# Reading a minibinder's interface with a DUF177 protein

The target is a DUF177 domain-containing protein from Bacteroidota: MKGLREYVIPFIGLKNGLHHFNFEIGAPFFSHFPDSLIRECGLFVDLAFDKKERLFVLNFDISGTISTECDRCGQALDLPIHGNHTLYVKKGEQPEEEDEEEDITWIADGESELDTSEWIYEFIHLSIPVRKLHPDLADGTPGCNPDILARLGHNEDQPKDSDPRWDQLRTIIKDK

The starting minibinder has 63 residues: QYIFMYKLIIKFYVRYLREVINSRRFRRRRRRRRRRRRRRRRQKSRARRNLRTLRKLWRKLLQ

The predicted pose of the binder on its target:
């Protein structure tokens, strides 16, 4: 089986400037990530790799469909997703500061290739909508099975606030 | 409902914690100091990536 090596960019042989890499992402990609919540999918990733002297600018454009379950009714849903994500790769040593800004990653000066597979994994998840729902019908009513909606109306899933893990999470997110 | 988004946030939070723990584990090994330093650096970088993703997911949920 092909591992993740097709997501490795051997940038040392590239001229400065913009390069495009195209990836098709399906279930075999996610088999390398055992705790993935995505199982079946048909996704396309366009990576715009802008090579500069001491900086790479990577833009990931993600589109396609994931096979998932509706957050409202729980039934099967083929959900279209779209996302666009940018990050920066700098040559050098990462500063010691813990509160590093955001979309910057550091590689050593001697590196000749860049593995993009974990970024693709992360950005696909970031491209999933907050609510995964069947589309509404033409008249604006929910597209879910009405019998299932009727049963669920009294069993609302509740509250992040009662789980102690959420308290720790809020501290980590807010503290910085 | 936000069931999937909460599961996803928890998943990346657990990944973050795992990477922090692994980074500290490699700090304590004394043999093969050069290999230990390289592994620790790699684990620390992964922890920072997971934290960035977690923050972005949380921001999406709050909007």
């Amino acid at each position: 089986m092909k591992g993740l090596r097709e997501y490795v960019i051997p940038f040392i042989g590239l001229k400065n400037g913009l390069h495009h890499f195209n990836f098709e992402i399906g279930a075999p990609f996610f088999s390398h990530f055992p705790d993935s919540l995505i199982r079946e999918c048909g996704l396309f990733v366009d990576l715009a790799f802008d090579k500069k002297e001491r900086l790479f600018v990577l833009n990931f454009d993600i589109s396609g469909t994931i096979s998932t379950e509706c957050d409202r009714c729980g039934q099967a849903l083929d959900l279209p997703i779209h996302g666009n994500h940018t990050l920066y790769v700098k040559k050098g040593e990462q500063p010691e500061e813990e509160d590093e800004e955001e979309d910057i990653t550091w590689i050593a000066d001697g590196e000749s290739e860049l593995d993009t597979s974990e970024w693709i994994y992360e950005f696909i998840h970031l491209s999933i909508p907050v609510r995964k729902l069947h589309p509404d019908l033409a008249d604006g009513t929910p597209g879910c099975n009405p019998d299932i909606l009727a049963r669920l109306g009294h069993n609302e899933d509740q509250p992040k606030d009662s789980d102690p893990r959420w308290d720790q999470l809020r501290t980590i997110i807010k503290d910085k | 409902q936000y069931i999937f988004m909460y599961k996803l946030i928890i998943k990346f939070y657990v990944r973050y914690l795992r990477e922090v723990i692994n980074s500290r584990r490699f700090r304590r090994r004394r043999r093969r100091r050069r290999r230990r330093r390289r592994r620790r650096r790699r684990q620390k970088s992964r922890a920072r990536r997971n934290l960035r993703t977690l923050r972005k997911l949380w921001r999406k949920l709050l909007q």

The binder's two helices lie against the target's Glu118–Leu126 helix, its neighboring loops, and a helix running from Trp166 to Ile173. Nothing here is measured in a laboratory: every structure and outcome is a computer prediction.

Each variant is compared with the parent sequence, the best design so far. Substituted residues are always the binder's, and the partners they contact are the target's.

## Around the target's Leu126 and Trp166

True or false: changing Thr53 to Asn and Lys60 to Asn strengthens binding? Thr53 rests against Leu126, while Lys60 touches Val130 and hydrogen-bonds to the backbone of Leu126 and Ile128. False; predicted binding gets weaker, and no reliable pose emerges. Asn may be too short to replace Lys60, or too polar beside Leu126.

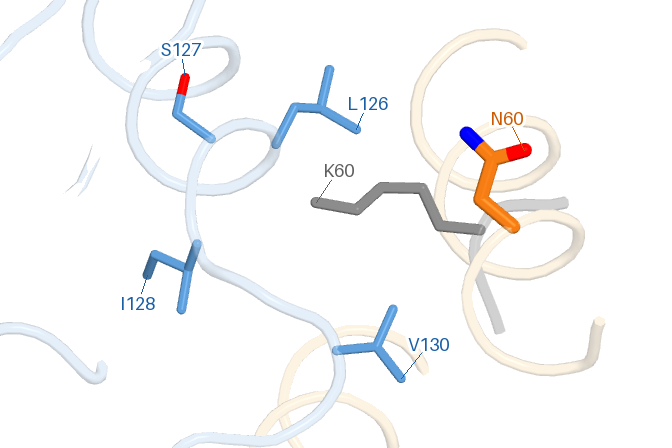
Lys60 to Asn, overlaid on the parent's pose near Leu126, Ile128 and Val130, with the old side chain gray, the new one orange and target residues blue. These views use one predicted model apiece and draw its polar contacts as dashes; the description keeps to bonds found in a majority of the models.

What happens with Met5 to Val and Lys56 to Leu? Met5 touches Val130; Lys56 lies against Leu126 and forms a salt bridge with Asp103. Predicted binding deteriorates sharply, leaving the binder's placement uncertain. Leu cannot pair with an acid, a plausible cause, though the shorter Val may contribute.

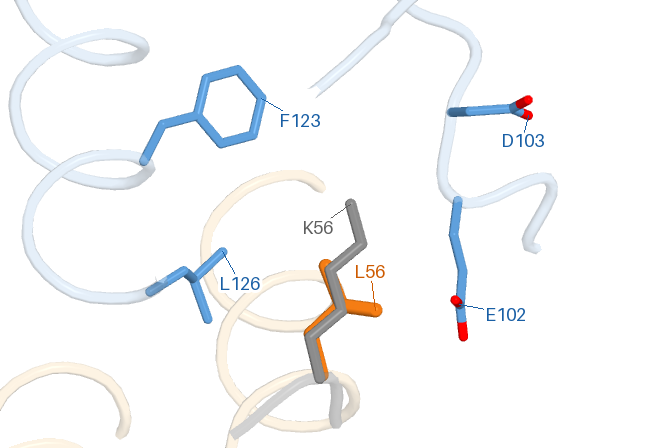
Lys56 to Leu near Asp103 and Leu126.

Up, down, or flat after Met5 to Tyr, Tyr6 to Ile and Arg48 to Asn? The original residues meet Val130, Trp166 and, through a hydrogen bond, Gln94, respectively. The prediction is flat. Tyr5 adds Pro129, Ile6 keeps Trp166, and Asn48 shifts to Glu100. Polar contacts lost elsewhere may offset any gain.

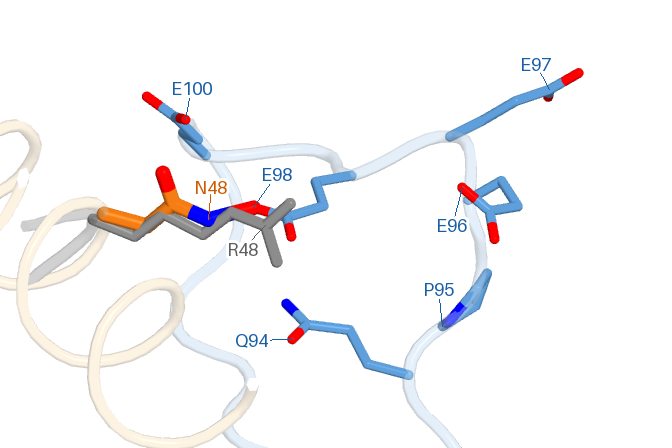
Arg48 to Asn near Gln94 and Glu100.

Would the binder lose grip with Met5 to Tyr and Trp58 to Ile? Met5 touches Val130, and Trp58 lies among Trp166, Leu169, Arg170 and Ile173. No, its predicted grip tightens. Tyr5 again reaches Pro129, while Ile58 nestles against Leu169, Ile172 and Ile173. A compact branched chain may suit that aliphatic patch, though either substitution could be responsible. This variant becomes the parent sequence.

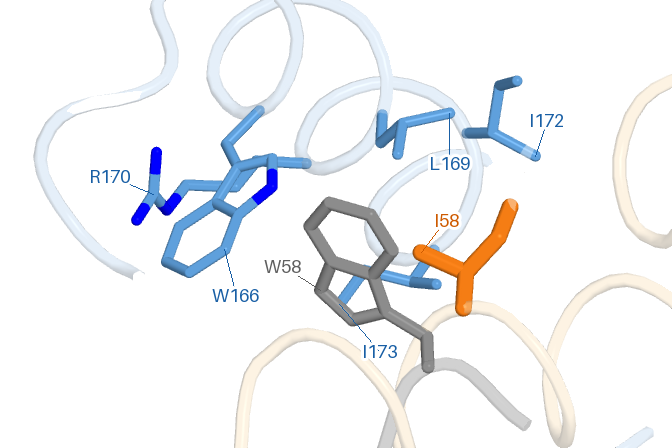
Trp58 to Ile among Leu169, Ile172 and Ile173.

True or false: Thr53 to Ile with Leu62 to Glu strengthens binding? Thr53 touches Glu122 and Leu126; Leu62 touches Trp166 and Arg170. False; predicted binding is essentially unchanged. Ile53 keeps both neighbors, and Glu62 trades Trp166 for salt bridges with Arg170 and Lys174, perhaps an even exchange.

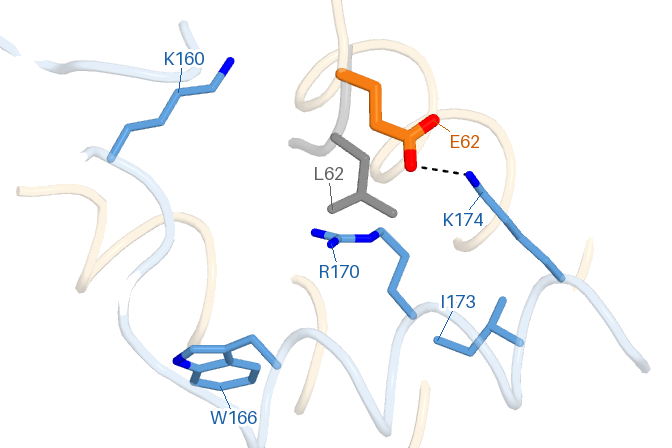
Leu62 to Glu near Trp166, Arg170 and Lys174.

What follows from Arg52 to Met, Arg55 to Tyr and Lys56 to Met? Arg52 hydrogen-bonds to the backbone of Glu102 and Ile104, Arg55 to that of Ile172, and Lys56 pairs with Asp103. Predicted binding falls steeply, with no dependable pose. Removing so much positive charge near an acidic loop is probably costly, and Lys56 again falls under suspicion.

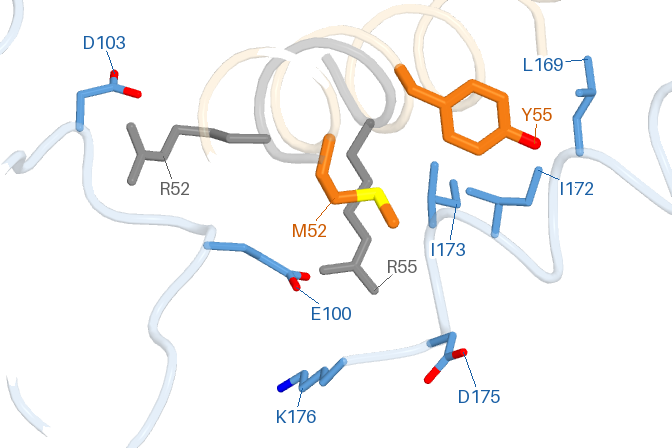
Arg52 to Met and Arg55 to Tyr, overlaid on the parent's pose near Asp103 and Ile172.

## The binder's N-terminus and both helices

Up, down, or flat for Gln1 to Asn, Lys7 to Arg and Arg48 to Gln? Gln1 grazes Asp71 and Arg131, Lys7 brushes Leu37, and Arg48 hydrogen-bonds to Gln94. Flat, as modelled. Asn1 hydrogen-bonds to Asp157, Arg7 leans on Leu37, and Gln48 keeps the Gln94 bond. These substitutions seem to preserve the chemistry that matters.

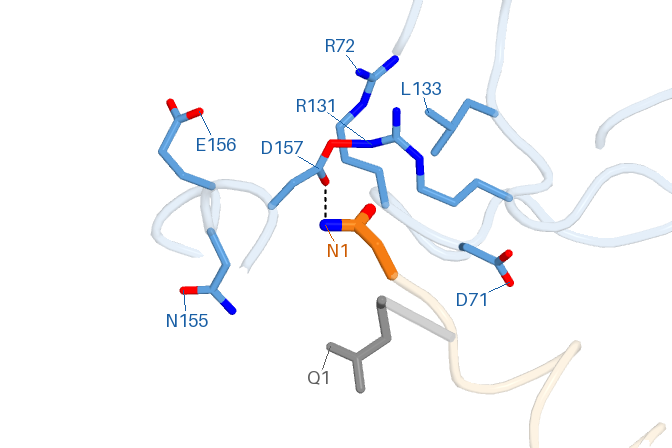
Gln1 to Asn near Arg131 and Asp157.

Would Gln1 to Asn, Lys11 to His and Leu61 to Phe loosen the grip? Gln1 is peripheral, Lys11 meets Asp35 and Leu37 and hydrogen-bonds to Tyr121, and Leu61 contacts Lys160 and Trp166. No, the computed grip tightens. Asn1 stays peripheral, His11 retains the Tyr121 bond, and Phe61 reaches Val130 as well. Its ring may fill that space better, though its effect is not isolated. All three substitutions enter the parent sequence.

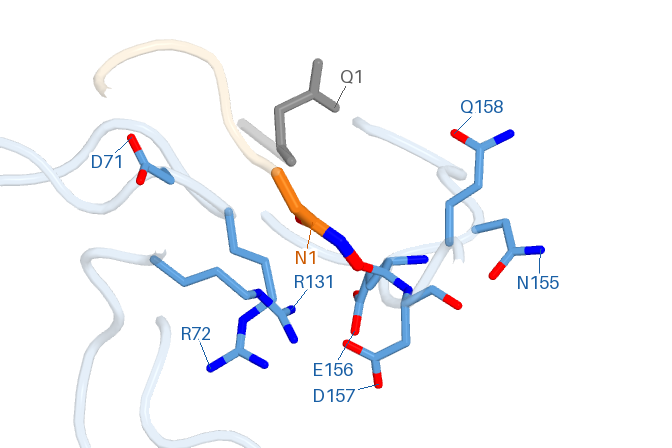
Gln1 to Asn near Asp71, Arg72, Arg131 and Asp157.

True or false: Leu8 to His with Arg55 to Met improves binding? Leu8 sits between Leu37 and His125, and Arg55 bonds to the Ile172 backbone. False; predicted binding is much weaker and the pose unresolved. His brings polarity into a hydrophobic contact, while Met cannot supply Arg's hydrogen bond; either could hurt.

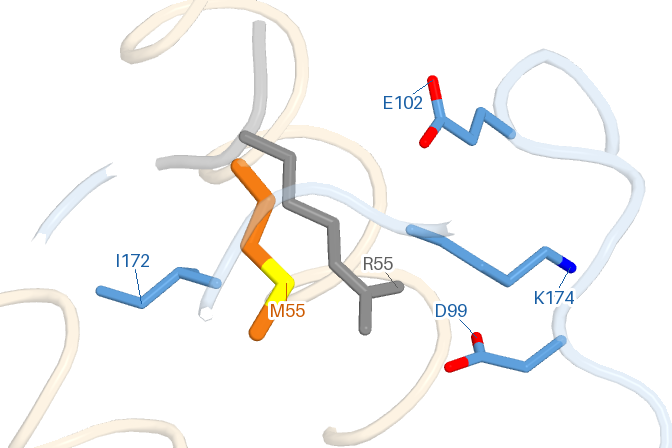
Arg55 to Met, overlaid on the parent's pose near Glu102 and Ile172.

What happens with Thr53 to Ile and Lys60 to Gln? Thr53 hydrogen-bonds to Glu122 and touches Leu126; Lys60 bonds to the backbone of Leu126 and Ile128. Binding is expected to stay level. Ile53 still touches Glu122, and Gln60 keeps the Leu126 bond. Position 60 apparently can do without charge, and Gln may reach where Asn could not.

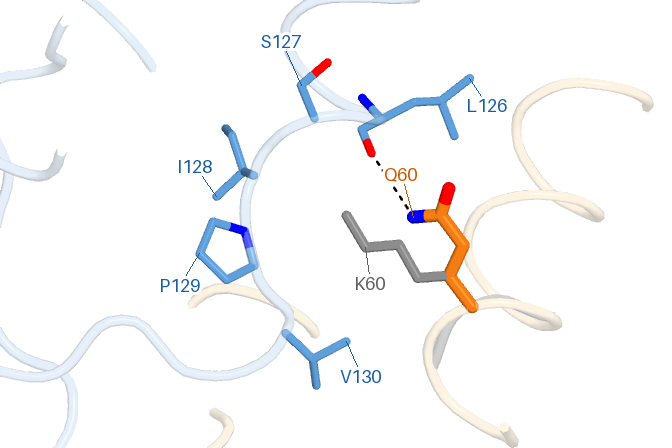
Lys60 to Gln near Leu126 and Ile128.

Up, down, or flat after Arg15 to Glu, Phe61 to Tyr and Leu62 to Phe? Arg15 pairs with Glu118 and lies against Tyr121, Phe61 meets Val130, Lys160 and Trp166, and Leu62 touches Arg170. Far down, in the prediction. Phe62 gains Trp166, but Tyr61 loses Lys160 and Glu15 sits near Asp35. Exchanging a salt bridge for repulsion is the likeliest cause.

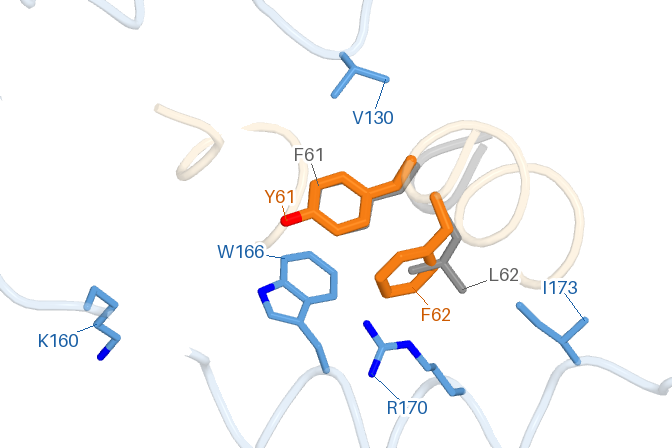
Phe61 to Tyr and Leu62 to Phe near Val130, Lys160, Trp166 and Arg170.

## Around the target's His125 and acidic loop

Would Leu8 to Ala, Phe12 to Ala and Arg49 to Lys cost grip? Leu8 meets Leu37 and His125, Phe12 covers Tyr121, Glu122 and His125, and Arg49 forms salt bridges with Glu118 and Glu122. Yes, the predicted grip loosens greatly, and no convincing complex forms. Lys preserves the charge, so the hollow left by the alanines seems the stronger explanation.

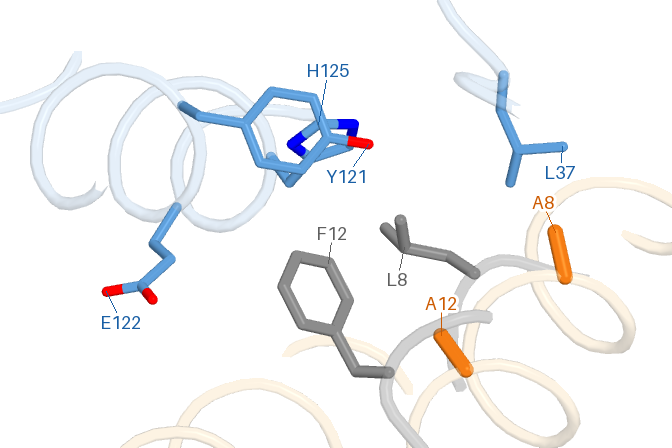
Leu8 to Ala and Phe12 to Ala, overlaid on the parent's pose near Leu37, Tyr121 and His125.

True or false: Phe12 to Leu with Arg55 to Trp strengthens binding? Phe12 lies over Tyr121, Glu122 and His125, while Arg55 bonds to the Ile172 backbone. False; computed binding is far weaker, without a trustworthy pose. Leu may match those target rings poorly, or Trp may be a poor stand-in for Arg.

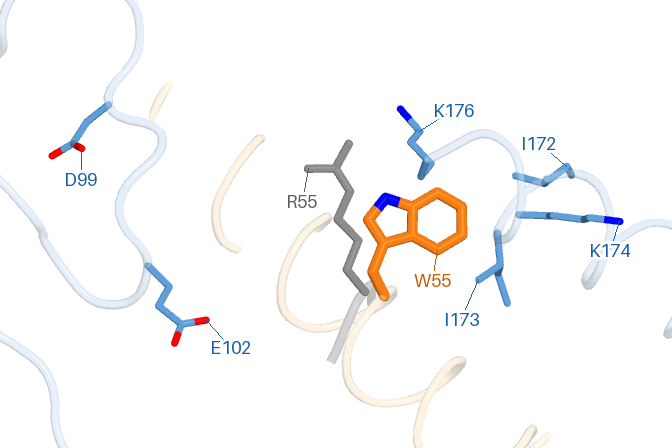
Arg55 to Trp near Glu102, Ile172 and Ile173.

What happens with Phe4 to Ala, Arg48 to Asn and Arg52 to Ala? Phe4 contacts Leu37, Ile128 and Lys132; Arg48 hydrogen-bonds to Gln94, and Arg52 to the Glu102 backbone. Predicted binding improves. Ala4 makes only glancing contact, Asn48 meets Glu100, and Ala52 touches Glu102. The binder's Arg49 takes over the Glu102 backbone bond, its Arg42 pairs with Glu111, and its Ser45 bonds to Thr105. Smaller side chains may let the second helix settle differently. This becomes the parent sequence.

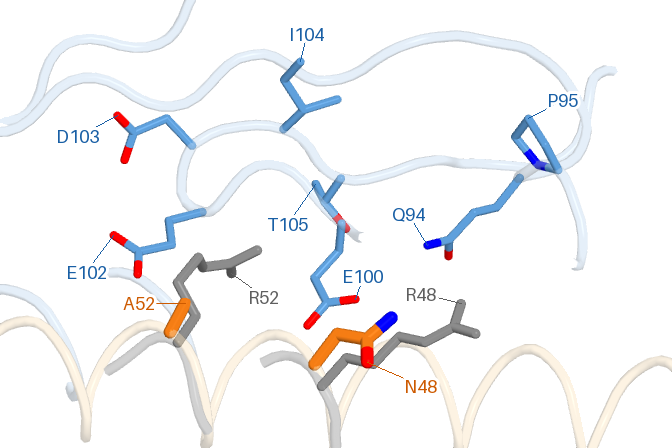
Arg48 to Asn and Arg52 to Ala near Gln94, Glu100 and Glu102.

Up, down, or flat for Leu8 to Ile and Ser45 to Asn? Leu8 contacts Leu37 and His125; Ser45 hydrogen-bonds to Thr105. Flat, by prediction. Ile8 keeps both partners and adds Ile128, while Asn45 bonds to the Trp106 backbone instead. Each seems to do its predecessor's job.

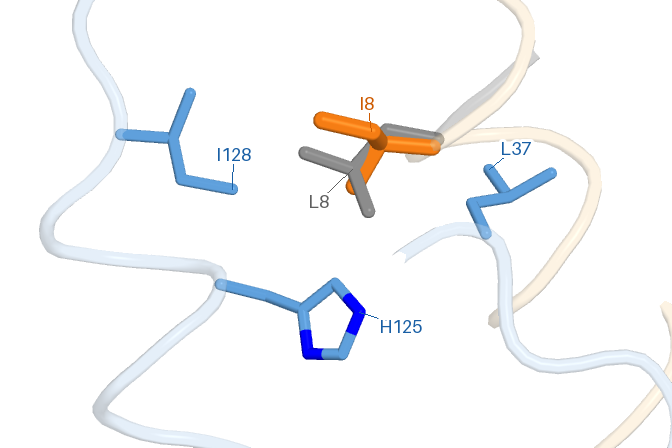
Leu8 to Ile among Leu37, His125 and Ile128.

## The edges of the interface

Would Tyr2 to His and Lys7 to Met loosen the grip? Tyr2 lies against Val130, Arg131 and Lys160, whereas Lys7 only skims Leu37. Yes, the modelled grip loosens drastically and the pose is uncertain. The smaller His may cover less surface, but Met7 could also matter.

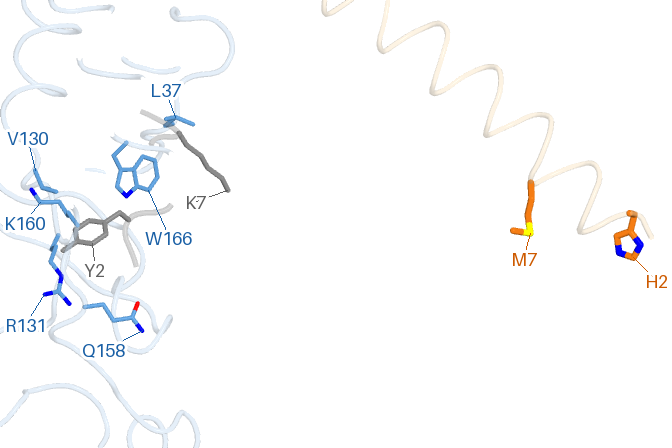
Tyr2 to His and Lys7 to Met, overlaid on the parent's pose near Leu37, Val130, Arg131 and Lys160.

True or false: Lys7 to Met with Ser45 to Asn strengthens binding? Lys7 skims Leu37, and Ser45 bonds to Thr105. False; predicted binding collapses, with no settled placement. Since Asn45 was tolerated alongside Ile8, suspicion falls on Met7. The contacts do not explain this, though Arg was tolerated there, hinting that charge matters.

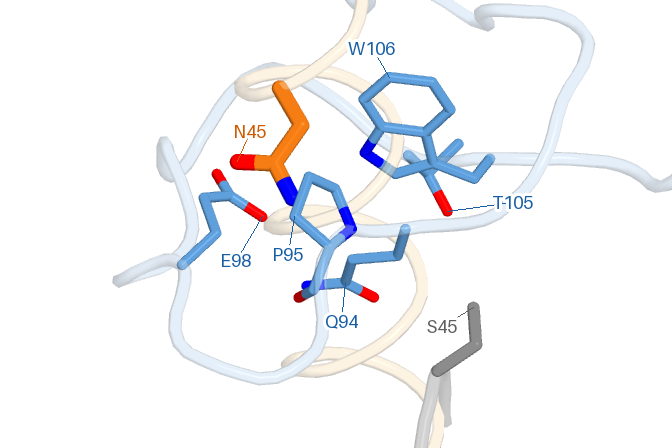
Ser45 to Asn, overlaid on the parent's pose near Thr105 and Trp106.

What comes of Asn1 to His, Ala52 to Lys and Arg55 to Ile? Asn1 bonds to the Asp71 backbone, Ala52 touches Glu102, and Arg55 bonds to the Ile172 backbone. Predicted binding deteriorates severely. His1 bonds to Asp157 and Lys52 to the Ile104 backbone, but Ile55 touches only Lys176. Losing Arg55 is the common thread with earlier steep drops, although Lys52 may also unsettle the acidic loop.

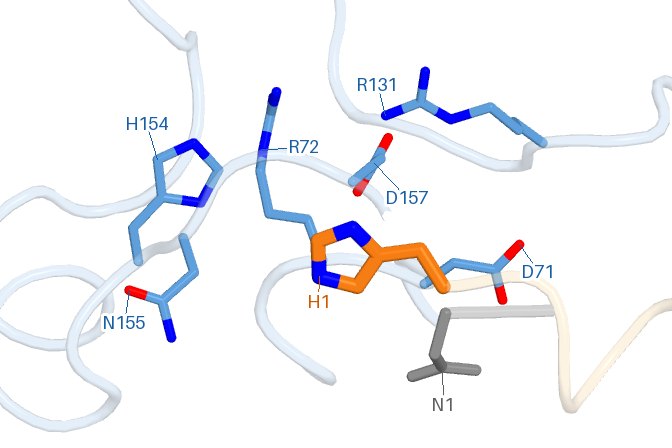
Asn1 to His near Asp71, Arg72 and Asp157.

Up, down, or flat after Arg30 to Ala and Ser45 to Asn? Arg30, in the binder's connecting loop, has no lasting target contact; Ser45 bonds to Thr105. Up, the model predicts. Asn45 bonds to the Trp106 backbone and the binder's Arg41 meets Ala108, while Ala30 stays clear. Those contacts also appeared with Ile8 without benefit, so they do not fully explain the gain. Both substitutions are kept.

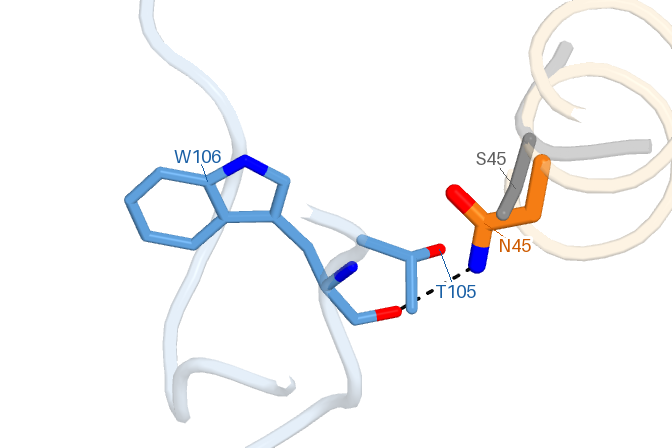
Ser45 to Asn beside Thr105 and Trp106.

## What the target favors

That variant is the best overall, with a confidently modelled interface and far better predicted binding than the start: NYIAYYKLIIHFYVRYLREVINSRRFRRRARRRRRRRRRRRRQKNRANRNLATLRKLIRKFLQ

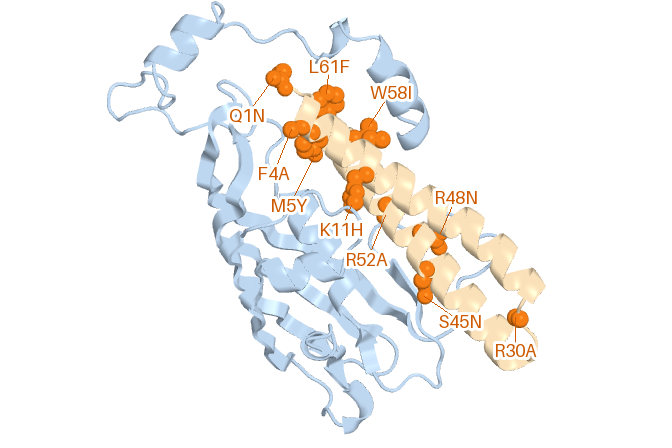
The final complex, with the target pale blue, the binder pale orange and side chains that differ from the start as orange spheres.

The predictions favor a hydrophobic center: Leu or Ile at binder position 8 and Phe at 12, against the target's Leu37, Tyr121 and His125. They also favor aromatic residues at binder positions 2, 5 and 61 around the target's Val130, and Ile at 58 against its Leu169, Ile172 and Ile173.

Around that center, they favor the binder's Arg15, Arg49 and Lys56 facing the target's Glu118, Glu122 and Asp103, with Arg55 reaching the Ile172 backbone. Binder position 60 suits a long hydrogen-bond donor, 45 a small polar residue, and 7 a positive charge. Smaller residues serve at 4, 48 and 52.

Because substitutions always came in groups, individual assignments remain inferences. Still, the predictions argue against shrinking binder positions 8 and 12, placing an acid at 15, or putting hydrophobic residues at 7, 55 or 56.